Biochemist: The target is a lipocalin-like domain-containing protein, with this sequence: MKHILPFFLTTLGAYIALPATGQQLTGTWQLTAADMIMPDGKQERDYGANPHGIAIFTADGHYTVEIFREQRMPFASKDREKGTPEEYRDAVLSMSCHFGTYEVDPVKGTIRFHIDKASFPNSDGTTRENTFILKEDQLSWQLPPRPNGEIPISVFRRIR

The starting design is a 65-residue minibinder: SSSSSSLSSAERERLRRQVRENARQMKESGATPKQLRAFQEFAKKNFGDFDEEDDEFFRRLILSS

Where does it sit?

Structural biologist: Its two helices lie against the target's strands and adjoining loops. Helix 1 follows target residues Thr131 to Lys135 and reaches Gln142 and Pro145. Helix 2 meets target Ile37 to Gly41 and a hydrophobic surface formed by Ile133, Ile151, Ile153 and Val155. Every structure and outcome here is computed, not measured in a laboratory.

Biochemist: What happens with Arg14Met, Gln35Val and Ala38His in the binder?

Structural biologist: That mutant ranks far lower, so the starting design remains the running best. Arg14 hydrogen-bonds to the backbone of target Leu134, Gln35 to the backbone of target Ile37, Met38 and Gly149, and Ala38 rests against target Gly41. Methionine and valine side chains cannot make those bonds, and histidine needs more room. The mutant cannot be placed reliably, however, and no single mutation can be blamed.

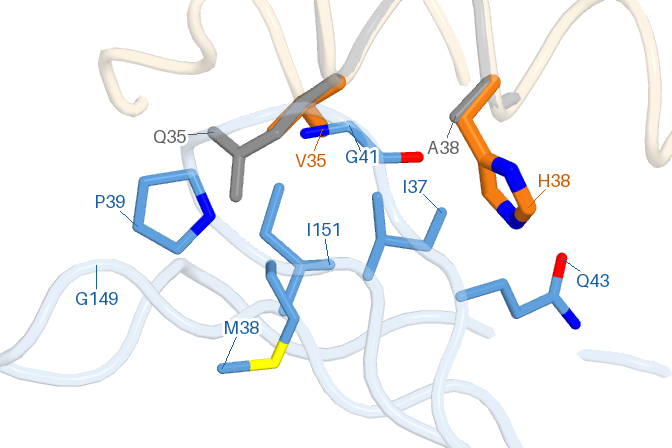
Gln35Val and Ala38His are overlaid on the earlier pose near target Ile37, Met38, Gly41 and Gly149, with old side chains gray, new ones orange and target residues blue. These views use one predicted model apiece and draw its polar contacts as dashes; a bond that most other predictions lack is treated as absent in the text.

Biochemist: What about Ser5Arg?

Structural biologist: The ranking hardly moves, and serine stays. Either residue in this binder loop only grazes target Glu136, so the added positive charge finds no steady partner.

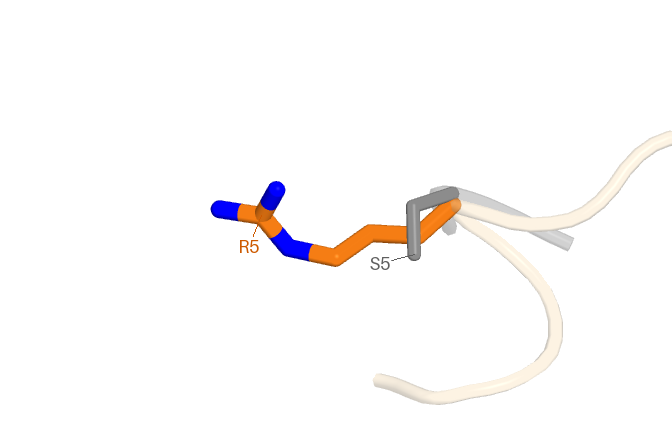
Ser5Arg is shown with no target residue near enough to draw.

Biochemist: And Ser29Asp?

Structural biologist: It is a better predicted binder and becomes the running best. On helix 1, both serine and aspartate lie against target Pro145, while elsewhere binder Leu7 loses contact with target Lys135. The carboxylate gains no new partner, so the contacts don't explain the improvement.

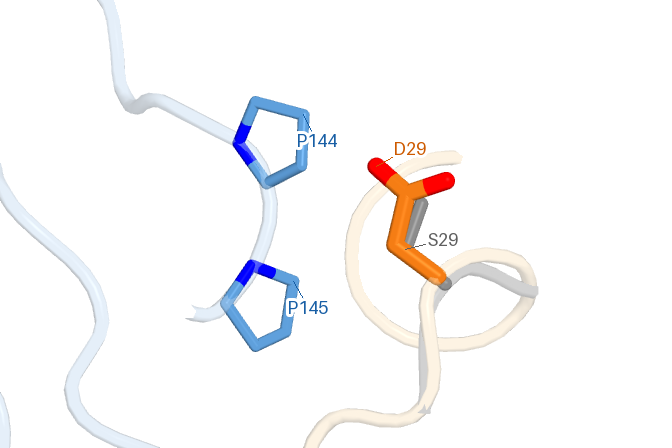
Ser29Asp appears beside target Pro144 and Pro145.

Biochemist: How does Arg14Leu fare?

Structural biologist: It ranks about level with the running best and is not kept. This helix 1 position gives up its hydrogen bond to the backbone of target Leu134 and leans on target Gln23 instead, while binder Ala38 loses contact with target Ile37. Arginine's bond therefore looks dispensable, at least with leucine in its place.

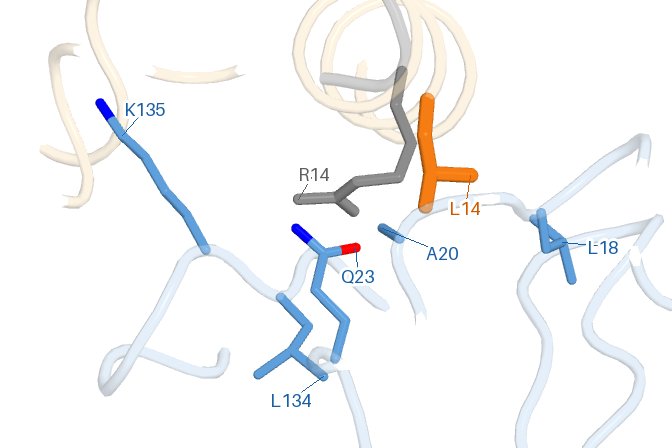
Arg14Leu is drawn with target Gln23, Leu134 and Lys135.

Biochemist: What do Asn22Tyr, Ala38His and Phe47Ser do together?

Structural biologist: The modelled interface deteriorates sharply, and all are dropped. Tyr22 keeps a hydrogen bond to target Gln142 but loses asparagine's bonds to target Thr131 and Phe132. His38 gains a bond to target Gln43. Ser47 only brushes target Lys135, where phenylalanine also covers target Ile133, Gln138 and Ser140. Binder Gln18 and Val19 lose target Ile133 as well. Uncovering that hydrophobic side chain is a plausible cost, though the mutations' effects cannot be separated.

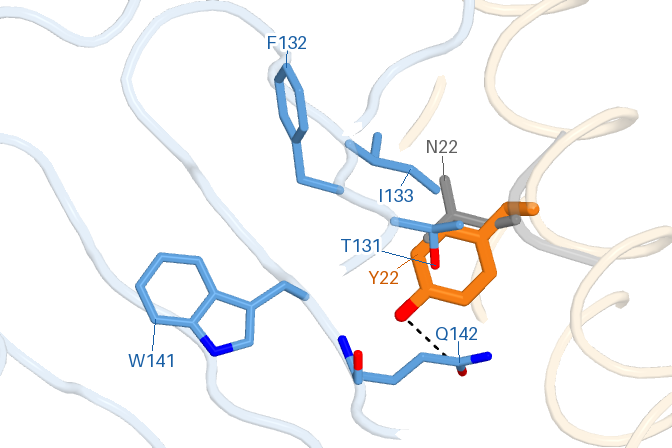
Asn22Tyr is shown among target Thr131, Phe132, Ile133 and Gln142.

Biochemist: And Gln18Ile with Asn22Ile?

Structural biologist: This is a far poorer predicted binder, so the running best stands. Both original amides face a target strand from helix 1. Gln18 hydrogen-bonds to the backbone of target Leu134, and Asn22 to target Thr131, Gln142 and the Phe132 backbone. Isoleucine's side chain offers no such bonds, and its branching may crowd the strand. That remains an inference, because the mutant has no dependable placement.

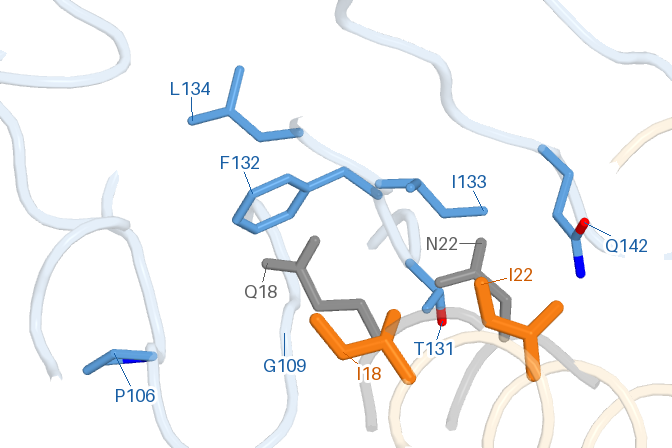
Gln18Ile and Asn22Ile appear with target Thr131 to Leu134 and Gln142.

Biochemist: What comes of Asn46Phe with Phe47Thr?

Structural biologist: The modelled interface improves, and both carry forward. On helix 2, Asn46 offers just a backbone hydrogen bond to target Gln138, whereas Phe46 spreads over target Ile133, Gln138, Leu139 and Ser140. Thr47 gives up the old ring's packing and bonds through its backbone to target Lys135. Elsewhere, binder Arg14 gains a bond to target Gln23, and binder Gln18 loses contact with target Ile133. In effect the ring moves one position and covers much the same patch, perhaps from a better angle, but the credit belongs to the pair.

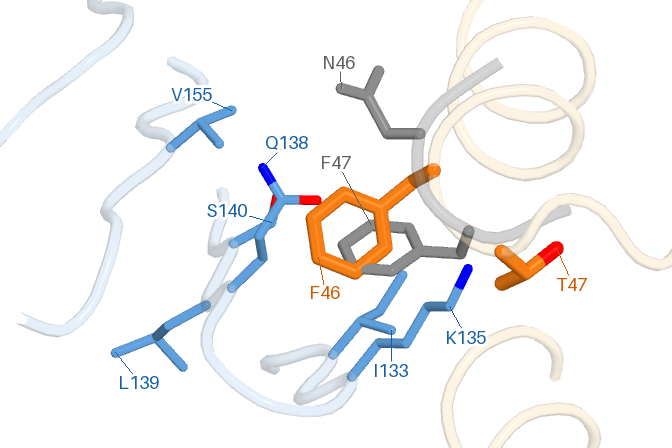
Asn46Phe and Phe47Thr are drawn against target Ile133, Lys135 and Gln138 to Ser140.

Biochemist: What about Arg12Lys?

Structural biologist: It makes no real difference to the ranking, and arginine stays. The swap preserves the charge at a helix 1 position where neither residue consistently reaches the target.

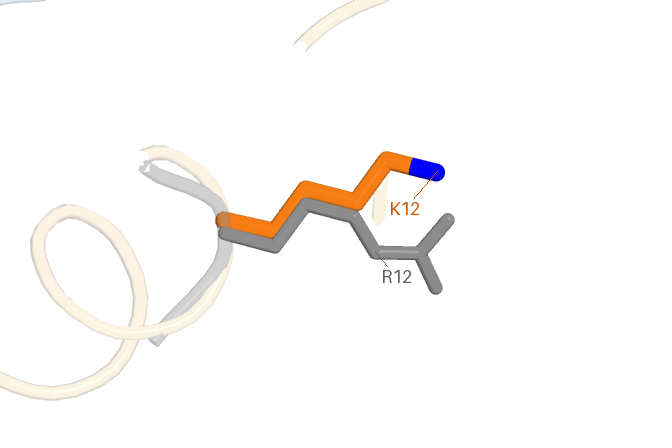
Arg12Lys is shown with no target residue within drawing range.

Biochemist: And Gly30Ile with Gln35Tyr?

Structural biologist: The pair ranks far lower and is discarded. Gly30, in the loop between the helices, has only a glancing contact with target Pro145. Gln35 nestles among target Ile37, Met38, Pro39 and Ile151 while bonding to the target backbone. Isoleucine may strain the turn, or tyrosine may be too bulky for that niche. With no trustworthy pose for the mutant, both remain guesses.

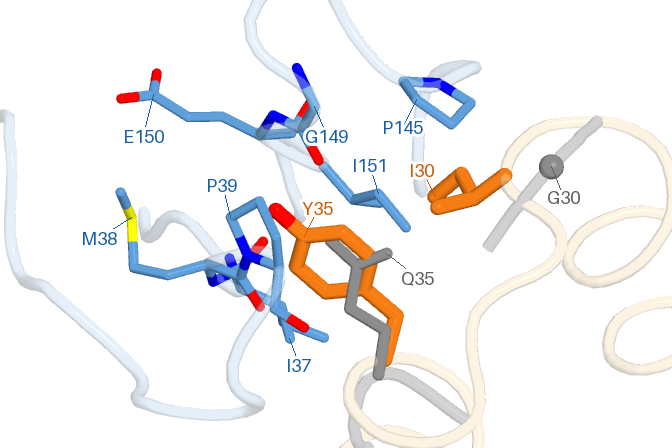
Gly30Ile and Gln35Tyr are overlaid on the earlier pose near target Ile37 to Pro39, Pro145 and Ile151.

Biochemist: How do Ala31Arg and Lys34Tyr fare?

Structural biologist: They give a poorer predicted binder and are not kept. Ala31, in the connecting loop, scarcely reaches the target, whereas Arg31 hydrogen-bonds to target Gln142 and the Leu143 backbone and touches Ile151. Tyr34 lies against target Asp40, as lysine does. Binder Gln25 gains target Lys108, but helix 1 also suffers losses: Arg14's bond to target Gln23, Val19's contact with target Ile133 and Asn22's bond to target Thr131. The new contacts may come at the expense of how that helix sits.

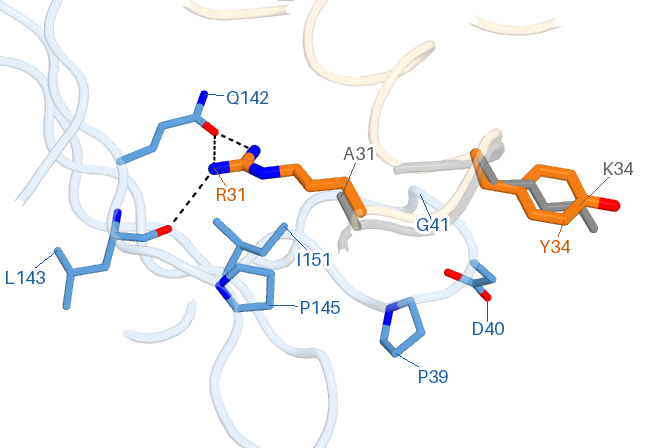
Ala31Arg and Lys34Tyr appear with target Asp40, Gln142, Leu143 and Ile151.

Biochemist: What does Asn22Ala do?

Structural biologist: It ranks higher and becomes the running best. Alanine gives up asparagine's hydrogen bonds to target Thr131, Phe132 and Gln142, and simply rests on Thr131. Binder Gln18 regains target Ile133 and binder Phe39 gains target Ile153, although binder Met26 loses target Ile151. A small, helix-favoring residue may let its neighbors settle better. Burying an amide also costs its bonds to water, so asparagine's hydrogen bonds may bring little net benefit.

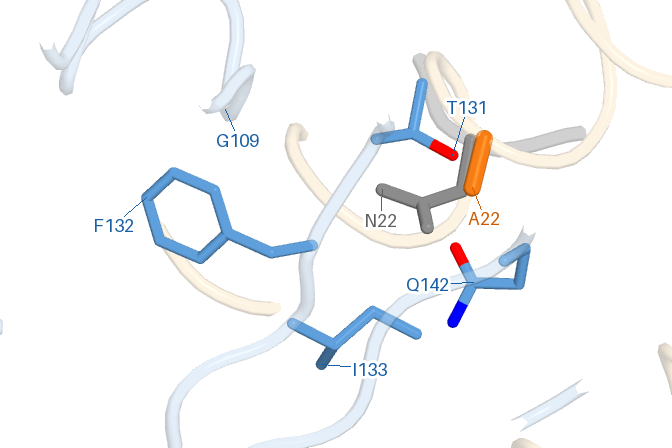
Asn22Ala is shown beside target Thr131, Phe132, Ile133 and Gln142.

Biochemist: And Met26Leu?

Structural biologist: The ranking is essentially unchanged, so methionine stays. This helix 1 position trades contact with target Gln142 for contact with target Ile151, apparently an even exchange between hydrophobic side chains of similar size.

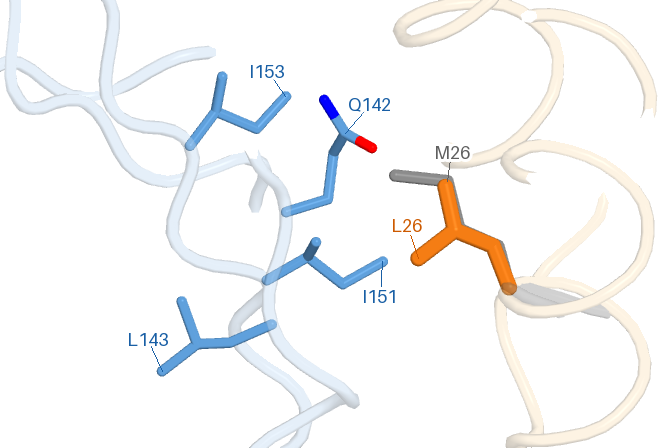
Met26Leu is drawn with target Gln142, Leu143, Ile151 and Ile153.

Biochemist: What happens with Leu15Ile, Glu21Asn and Lys45Asp?

Structural biologist: The mutant is a better predicted binder, and all three join the running best. On helix 1, Glu21 only skims target Lys108 and Thr131, while Asn21 lies against Lys108 and hydrogen-bonds to its backbone. Ile15 touches target Lys135 as leucine does, and neither residue at binder position 45 makes a lasting contact. Binder Met26 also recovers target Ile151. Asn21's bond is the most visible explanation, but no mutant isolates it.

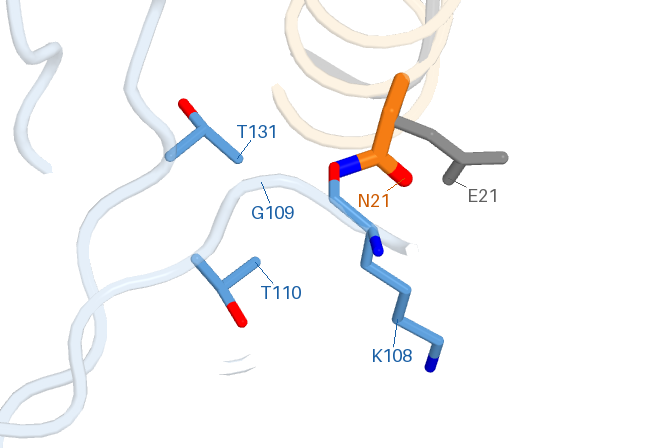
Glu21Asn appears near target Lys108, Gly109, Thr110 and Thr131.

Biochemist: What about Gln18Tyr?

Structural biologist: It ranks about the same, and glutamine is retained. The ring keeps contact with target Gly109 and Ile133 and extends to target Pro106, Lys108 and Phe132. The hydrogen bond to the target backbone moves from Leu134 to Pro106, and binder Asn21 loses its packing against target Lys108. The gains and losses seem to cancel.

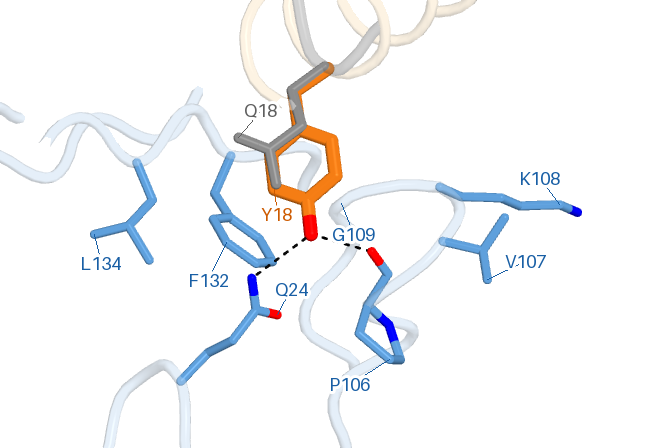
Gln18Tyr is shown among target Pro106, Lys108, Gly109, Phe132 and Leu134.

Biochemist: And Phe42Arg?

Structural biologist: The modelled interface deteriorates severely, so phenylalanine stays. From helix 2, Phe42 covers target Ser140, Ile153 and Val155, whereas arginine meets target Ile37 instead. The binder shifts, and its Leu7, Ala22 and Met26 lose target Lys135, Thr131 and Gln142, respectively. A charged group probably cannot replace a ring on this largely nonpolar patch.

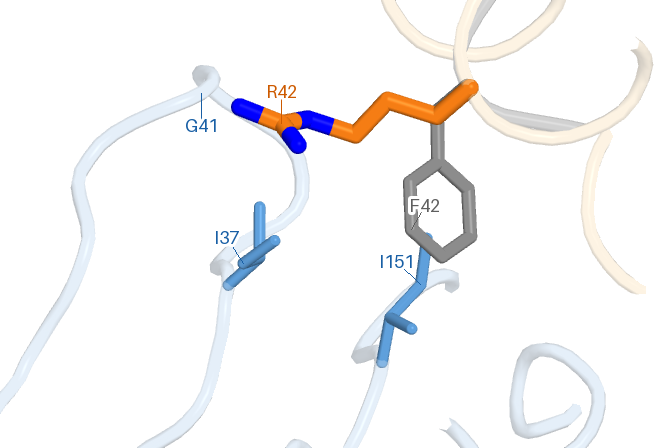
Phe42Arg is drawn near target Ile37, Gly41 and Ile151, with the old binder overlaid on the new pose.

Biochemist: How does Gln35Met fare?

Structural biologist: It is a comparable predicted binder and is not adopted. Methionine loses glutamine's hydrogen bonds to the target backbone but still fits against target Ile37, Met38, Pro39 and Ile151. Binder Phe39 gains target Ile37, while binder Thr32 loses its packing against target Pro39. A long, flexible shape may matter more here than the bonds. That would also fit the valine and tyrosine mutants, though both carry other mutations.

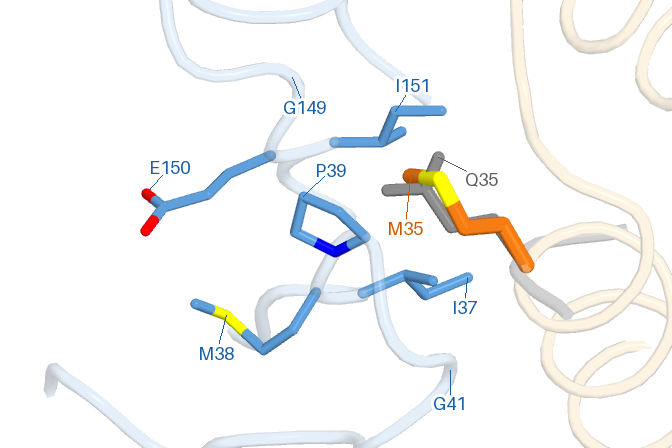
Gln35Met appears with target Ile37, Met38, Pro39, Gly149 and Ile151.

Biochemist: Which design is best overall?

Structural biologist: The one carrying Leu15Ile, Glu21Asn, Asn22Ala, Ser29Asp, Lys45Asp, Asn46Phe and Phe47Thr. It ranks far higher than the start, and its interface is predicted with confidence. Its sequence is: SSSSSSLSSAERERIRRQVRNAARQMKEDGATPKQLRAFQEFAKDFTGDFDEEDDEFFRRLILSS

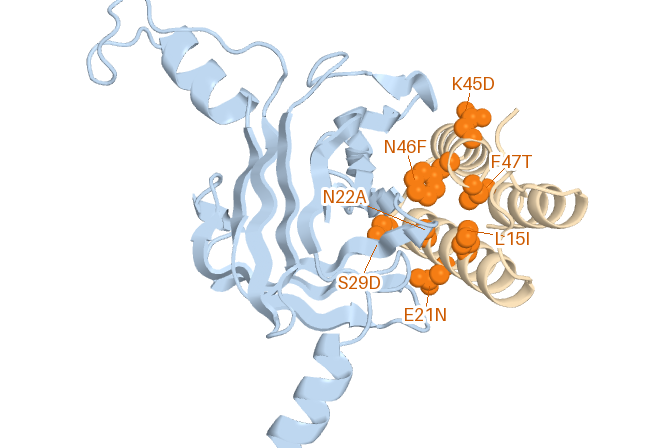
The whole final complex has the target in pale blue and the binder in pale orange, with side chains that differ from the start as orange spheres.

Biochemist: So what does this target want from a binder?

Structural biologist: The predictions favor hydrophobic cover over target Ile133, Ile151, Ile153 and Val155. Binder Phe39, Phe42 and Phe46 supply it, helped by Val19 and by methionine or leucine at 26. The evidence is most direct for Phe42.

Along helix 1, they favor a small alanine at 22 and side chains able to hydrogen-bond to the target backbone: glutamine or tyrosine at 18 and, less certainly, asparagine at 21. Aspartate is preferred to serine at 29, for unclear reasons. On helix 2, position 35 suits a long, flexible glutamine or methionine, and threonine serves at 47 alongside Phe46. Binder positions 5, 12 and 14 tolerate the substitutions tried.

The predictions argue most clearly against arginine at binder position 42. The combined mutants also suggest avoiding bulky residues at 22, valine or tyrosine at 35, histidine at 38, large residues in the loop at 30 and 31, and removing the ring at 47 without supplying one at 46.